# Designing a minibinder for ribosome-binding factor A

The target is ribosome-binding factor A from Candidatus Berkelbacteria.

Target sequence: MTYRIEKINELISQQLSMIFLADFPGEIITINFIHTNPDLSESKIYLSVSSNHKSIYDELSARAGEYRKILAEKLYLRKMPRLQFIRDEMQESVEKIEKILDKNERSP

Starting binder: SYIELADRLYNNSEDGLKGLGEILFYLFKNEKDAFLEVSYFIVKKAKRDNLSYLKDLINAMAKNFKGADGEYFTHIFKKLVKIFLRH

In silico complex, binder last:
Amino acid sequence: MTYRIEKINELISQQLSMIFLADFPGEIITINFIHTNPDLSESKIYLSVSSNHKSIYDELSARAGEYRKILAEKLYLRKMPRLQFIRDEMQESVEKIEKILDKNERSP
Amino acid sequence: SYIELADRLYNNSEDGLKGLGEILFYLFKNEKDAFLEVSYFIVKKAKRDNLSYLKDLINAMAKNFKGADGEYFTHIFKKLVKIFLRH
């Protein structure tokens, strides 16, 4: 069965979100954006971690092969991409500026 | 300054969209604060002048900046446009 890239990203996001709930029960891990190469060689997964601890990002990166194997067993893809987890630093900046703008619009 | 360069590119009808996209992408990768400032300047200027300019700019970005970094850049810029137009 062949899927469009957008559907592949959706399936990866859904499965990883469930895995992260089980593996990191004290954290909220939000997947903000996924880019998957058209040849399915790699998926870049931009995410935020509620604590923002570097150790959580490091653990995700160290376990990327483990997560790839789990996804390969659950998803019917012609090729399962390698996973790269990326701290979504720009999302952090976007949220900061939005908060500042919301404060400035509130009338006393 | 980046604001002065962005203003010149905004007012240039021939290659201004491509040039502005290139400056924004450079800033996105290298100068995050400047990227936010220039993005705000452009969105506010287009809000006053012609909102369809933002659609044209986003389309130019999507056409000219492919791959993971380019798609992420365009994704972030679209978010900023929504935020800055609301405020």
């Amino acid at each position: 069965m062949t899927y469009r890239i957008e559907k592949i990203n959706e399936l990866i996001s859904q499965q990883l979100s469930m895995i992260f709930l089980a593996d990191f029960p004290g954290e909220i891990i939000t997947i903000n954006f996924i880019h998957t190469n058209p040849d399915l060689s790699e998926s870049k997964i931009y995410l935020s971690v509620s604590s923002n601890h570097k150790s959580i990002y490091d653990e995700l990166s160290a376990r990327a092969g483990e997560y790839r194997k789990i996804l390969a067993e659950k998803l019917y893809l012609r090729k399962m991409p390698r996973l790269q987890f990326i701290r979504d630093e720009m999302q952090e900046s976007v949220e900061k500026i939005e908060k500042i703008l919301d404060k400035n619009e509130r009338s006393p | 300054s980046y604001i002065e360069l962005a203003d010149r590119l905004y007012n240039n009808s021939e290659d201004g969209l491509k040039g502005l996209g290139e400056i924004l992408f450079y800033l996105f990768k290298n100068e995050k604060d400047a990227f936010l400032e220039v993005s705000y300047f452009i969105v506010k200027k287009a809000k006053r002048d012609n909102l369809s300019y933002l659609k044209d700019l986003i389309n130019a970005m999507a056409k000219n900046f492919k791959g993971a970094d380019g798609e992420y850049f365009t994704h972030i810029f679209k978010k900023l446009v929504k935020i800055f137009l609301r405020h």

Every structure and binding outcome here is a computational prediction, and none has been measured.

## The target's helix and strands

Is I83R predicted to be good or bad for binding? Bad. In the binder's fifth helix, Ile83 rests against target Glu98. Arginine forms a salt bridge there, but binder Arg86 loses its own, suggesting competition for one partner. Despite new contacts elsewhere, binder Tyr72 and Ile76 also leave target Met90. We keep the starting design.

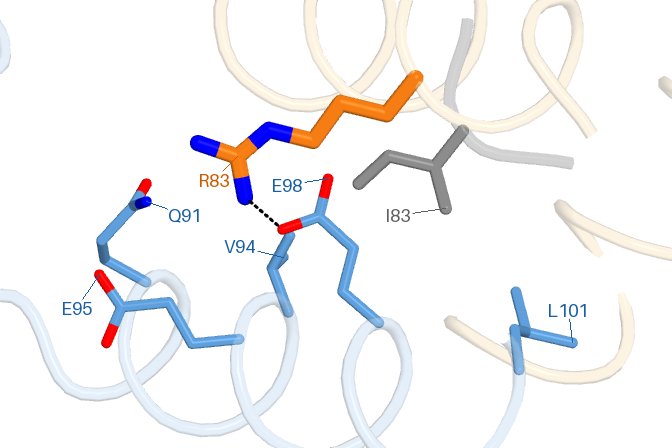
I83R, with the old side chain gray, the new one orange, and target residues including Val94, Glu98 and Leu101 blue. In every panel, a dashed line is a polar contact in that particular model; the description keeps to bonds found in a majority of the models.

In which direction do R8Q and A68S push predicted binding? Upward, making this mutant the running best. Binder position 68, in the fifth helix, still lies against target His35 and Lys44, and serine's hydroxyl adds a hydrogen bond to that lysine. Position 8, in the first helix, has no lasting target contact either way. We cannot separate their contributions here.

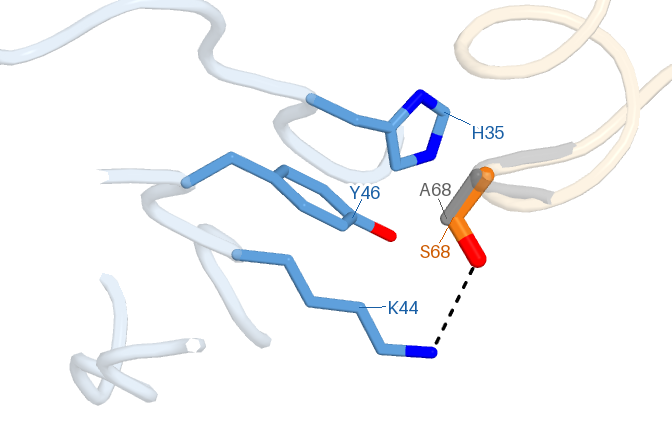
A68S beside target His35, Lys44 and Tyr46.

Do F28G and G67D make the modelled binder stickier? No, about equally sticky, so neither is kept. Glycine removes the second-helix ring that touches target Met90, while binder loop position 67 only grazes target His35 before and after. The ring may be dispensable, unless the substitutions offset each other.

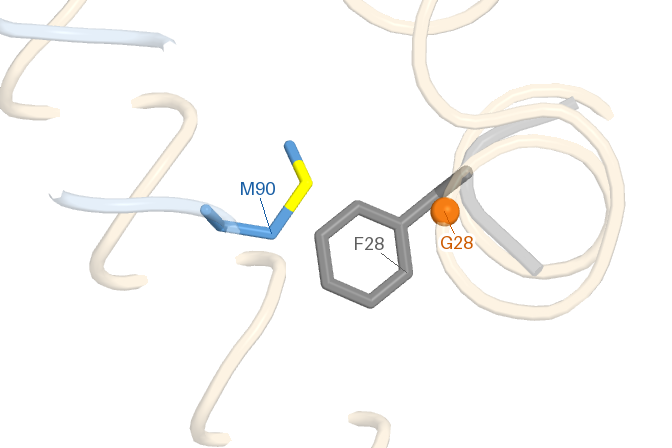
F28G beside target Met90.

## The binder's tip and its third and fifth helices

Is the H87Q mutant predicted to be the better binder? No, worse. The binder's terminal histidine touches target Leu101, Asp102 and Glu105, hydrogen bonding to Asp102. Glutamine retains only Leu101, so the polar ring seems better shaped for this acidic patch.

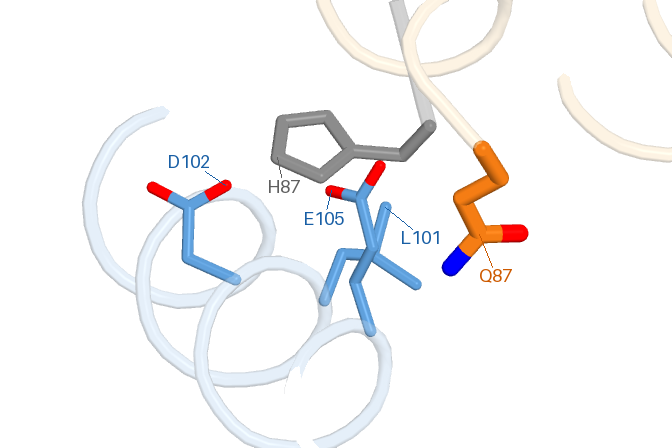
H87Q beside target Leu101, Asp102 and Glu105.

Good or bad for predicted binding: K32L with E71V? Very bad. In the binder's third helix, Lys32 touches target Met90 and Ser93, whereas leucine reaches only Met90. In the fifth, Val71 lies against target Phe33 and His35 but cannot make glutamate's hydrogen bond to His35. Either loss could matter.

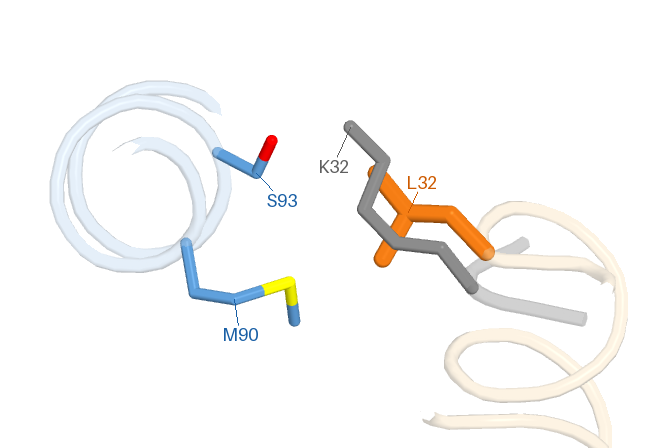
K32L beside target Met90 and Ser93.

Which way does H87K move computed binding? Downward. A positive charge might seem suited to target Asp102 and Glu105, yet lysine loses histidine's hydrogen bond to Asp102 and merely brushes Leu101 and Glu105. Charge apparently cannot replace fit.

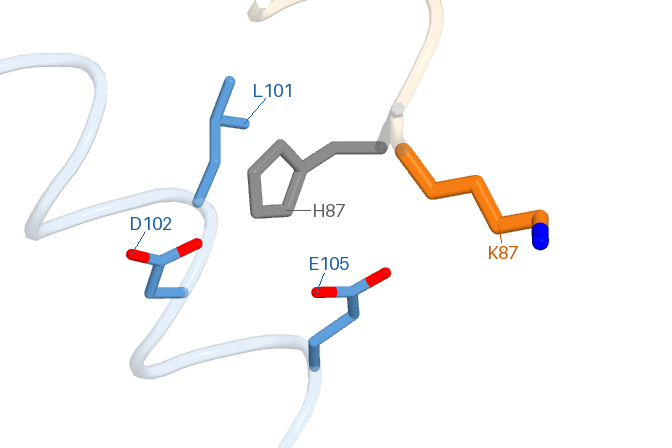
H87K beside target Leu101, Asp102 and Glu105.

Should we expect a stickier binder from H75Q and R86E? No, a far less sticky one. Both sit in the fifth helix. Gln75 preserves histidine's contact with target Phe33, but Glu86 gives up arginine's salt bridge to target Glu98 and only skims Glu105. Repulsion between acids is plausible, though neither substitution is tested alone.

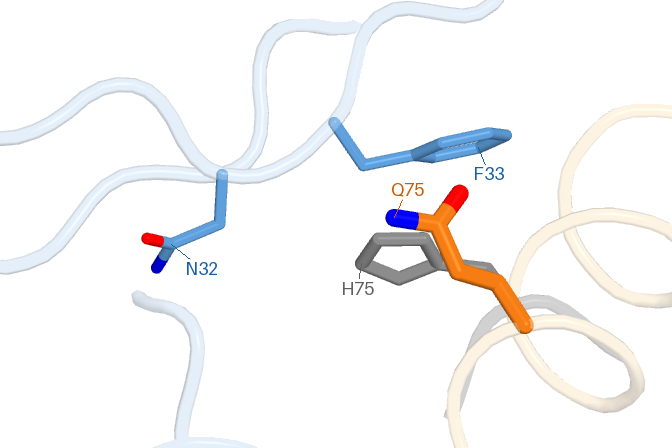
H75Q beside target Asn32 and Phe33.

Is the F84Y mutant predicted to bind better? No, comparably, and it is set aside. Either ring at this fifth-helix position covers target Ile97 and Leu101, and the added hydroxyl brings no new contact.

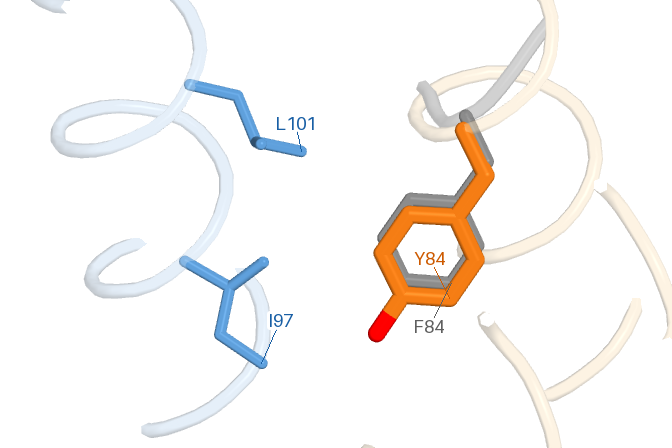
F84Y beside target Ile97 and Leu101.

Are K32N and H75M good or bad for modelled binding? Very bad. In the running best, Lys32 meets target Met90 and Ser93, and His75 meets target Phe33. The mutant cannot be placed reliably on the target, so we have no new contacts to explain the drop.

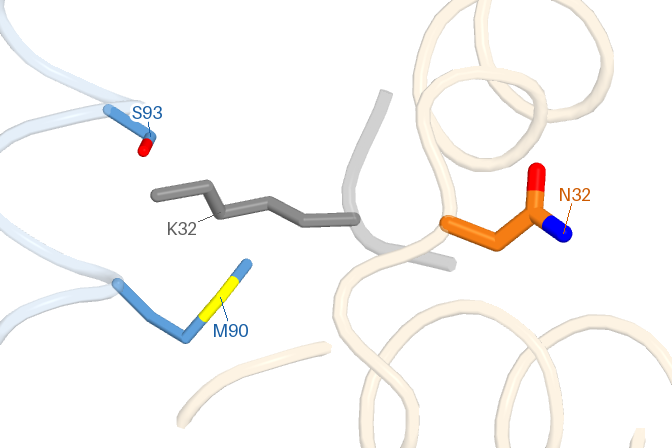
K32N, overlaid on the earlier design's pose, beside target Met90 and Ser93.

## Around target Met90, and the binder's first helix

Where does F28L push predicted binding? Nowhere; it stays put, and so does the running best. Leucine takes over phenylalanine's contact with target Met90. Binder Leu36 also reaches Met90, and binder Lys79 reaches target Val94, without evident benefit.

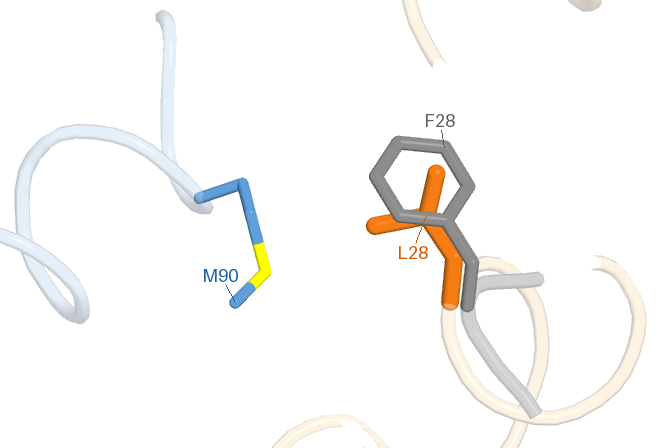
F28L beside target Met90.

Does L9N make the modelled binder stickier? Yes, and it joins the running best. Neither leucine nor asparagine at this first-helix position steadily touches the target. Binder Arg86 gains a salt bridge to target Asp102, which suggests an indirect effect, though the contacts do not show how it arises.

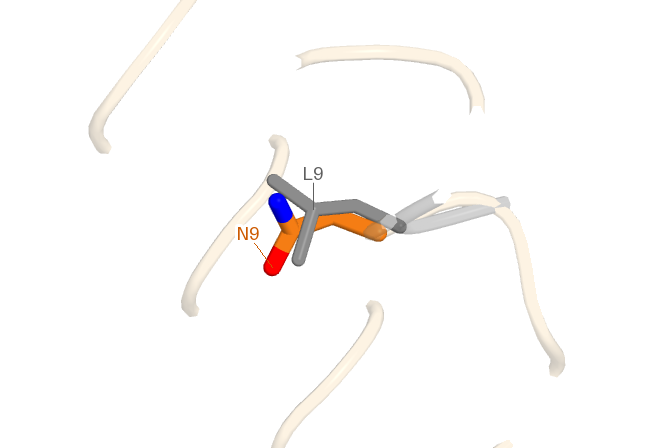
L9N, with no target residue near enough to draw.

Is I76L predicted to give a better binder? No, a far worse one. Like isoleucine, leucine at this fifth-helix position touches target Met90, and it adds Val94. However, binder Phe28 and Tyr72 lose their packing against Met90, and binder Arg86 loses its bridge to target Asp102. Moving one side-chain branch may unsettle the surrounding fit.

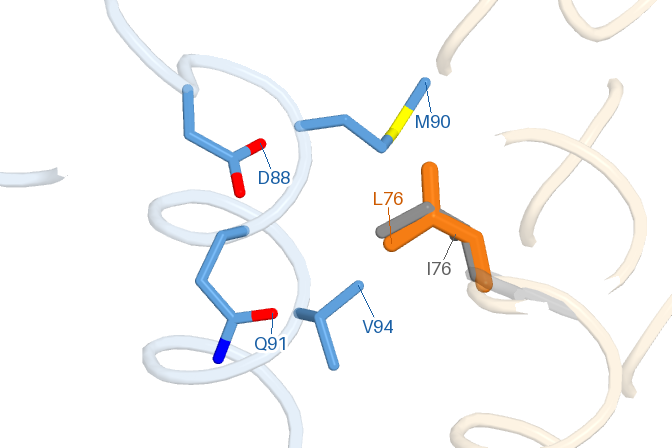
I76L among target Asp88, Met90, Gln91 and Val94.

Good or bad for computed binding: L36F with F84Y? Good, and both are carried forward. In the binder's third helix, Leu36 scarcely reaches target Ser93, while the larger phenylalanine spans Met90, Ser93 and Ile97. Binder Tyr84 keeps the contacts with target Ile97 and Leu101, and binder Lys79 settles against target Gln91. Since F84Y alone is neutral in an earlier design, the likely cause is Phe36 covering this largely hydrophobic surface.

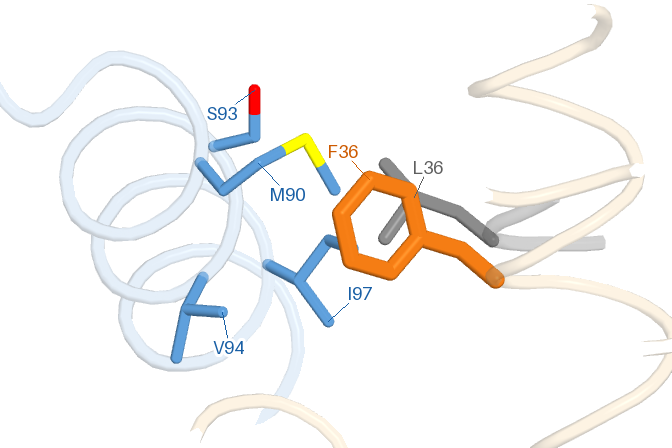
L36F among target Met90, Ser93, Val94 and Ile97.

## Facing target His35 and Lys44

In which direction do S68L and E71F send predicted binding? Sharply downward. Binder Leu68 still touches target His35 and Lys44 but loses serine's hydrogen bond to Lys44. Binder Phe71 leans on His35, giving up glutamate's hydrogen bond to it and its contact with target Phe33. This polar patch may be a poor home for greasy bulk.

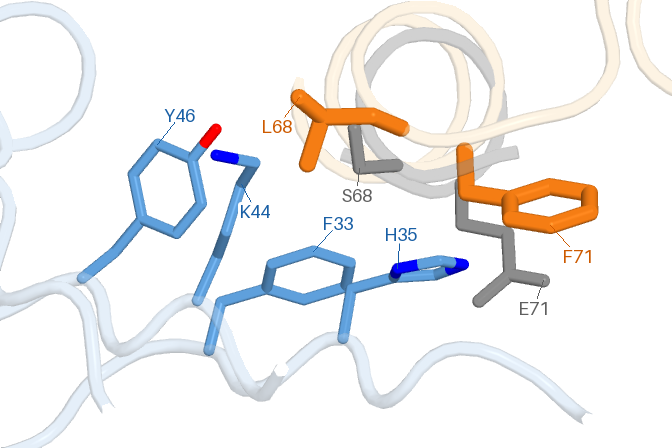
S68L and E71F beside target Phe33, His35, Lys44 and Tyr46.

Does S68A make the binder stickier in the prediction? No, about equally sticky, so serine stays. Alanine keeps the contacts with target His35 and Lys44 without the hydrogen bond. That bond thus seems to matter little here, and R8Q may have contributed to the earlier paired gain.

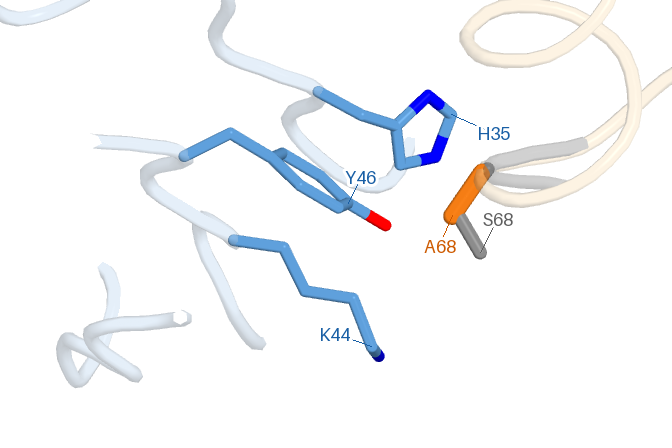
S68A beside target His35, Lys44 and Tyr46.

## Along the target's helix

Is the F28W mutant predicted to be the better binder? No, worse. Both rings touch target Met90, so the contacts leave this unexplained. Given that leucine is tolerated, as is glycine in a paired mutant, tryptophan may simply be too large.

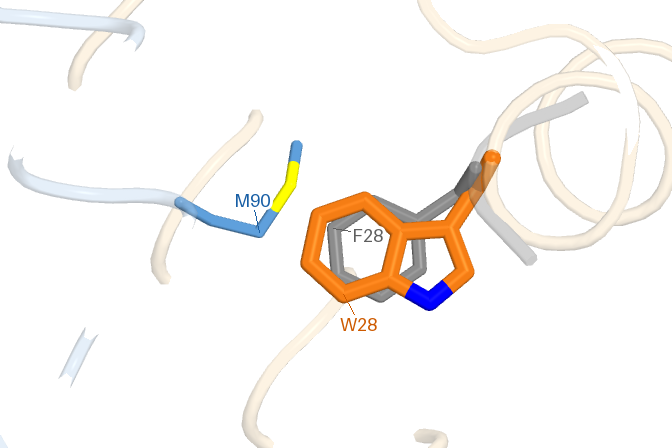
F28W beside target Met90.

Are F35R and H87N good or bad for predicted binding? Bad. In the binder's third helix, Arg35 retains phenylalanine's contact with target Met90 but brings charge near a hydrophobic side chain. Binder Phe73 gains contact with Met90 as binder Lys32 loses it. At the tip, Asn87 keeps target Leu101 and the hydrogen bond to Asp102, but no longer nestles against Asp102 or Glu105. Either substitution could be responsible.

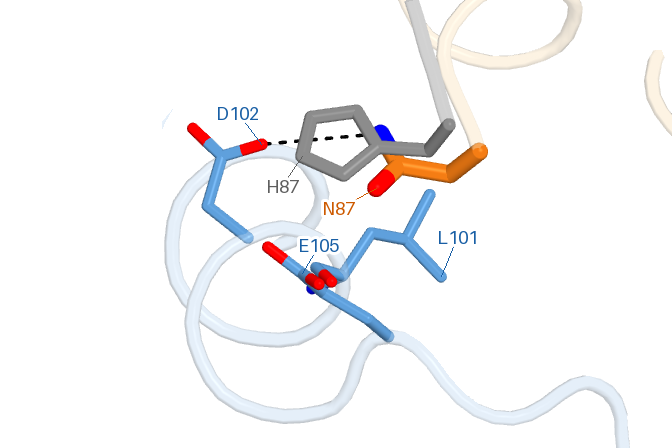
H87N beside target Leu101, Asp102 and Glu105.

Which way does I76K push modelled binding? Downward. Lysine still touches target Met90 and adds a salt bridge to Asp88 and a hydrogen bond to Gln91. Meanwhile, binder Phe35, Lys79 and Leu80 lose their packing against target Met90, Gln91 and Val94, respectively. The polar gains apparently do not repay those losses.

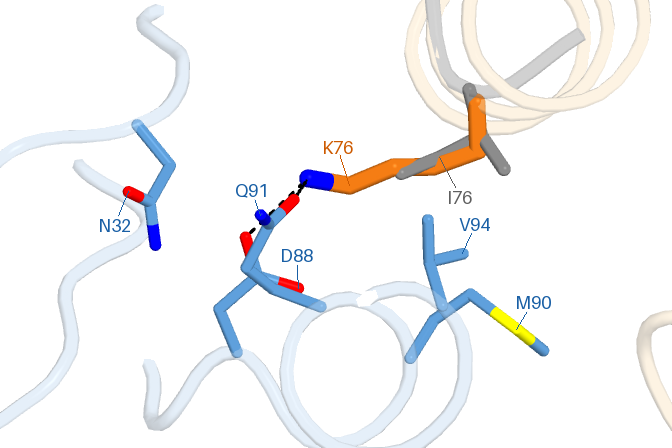
I76K among target Asn32, Asp88, Met90, Gln91 and Val94.

## The whole interface

The best design overall carries R8Q, L9N, L36F, A68S and F84Y. It is predicted to bind far better than the starting design, with a confidently modelled interface.

Final binder: SYIELADQNYNNSEDGLKGLGEILFYLFKNEKDAFFEVSYFIVKKAKRDNLSYLKDLINAMAKNFKGSDGEYFTHIFKKLVKIYLRH

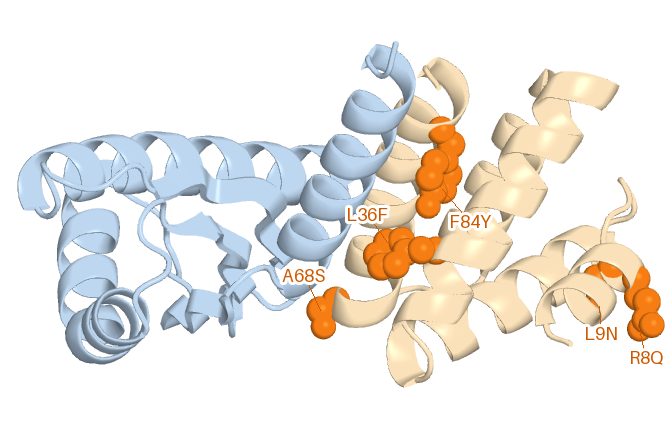
The final complex, with the target pale blue, the binder pale orange and the substituted side chains as orange spheres.

So what does this target want? Along its helix, the predictions favor closely fitted hydrophobic side chains. Binder Phe35, Phe36, Tyr72 and Ile76 surround target Met90, binder Leu80 meets target Val94, and phenylalanine or tyrosine at binder position 84 covers target Ile97 and Leu101. Binder position 28 accepts phenylalanine or leucine.

Around that core, they favor specific polar partners: binder Arg86 for target Glu98, binder His87 for target Asp102, binder Glu71 for target His35 and binder Lys32 for target Ser93. Of these, only His87 is tested by single substitutions. Small residues suit binder position 68, and asparagine is favored over leucine at position 9, away from the interface.

The predictions argue against tryptophan at binder position 28, replacing His87, and swapping Ile76 for leucine or lysine, even when that adds contacts. Less certainly, because the evidence comes from paired substitutions, they discourage an acid at 86, arginine at 35 and greasy bulk at 68 and 71.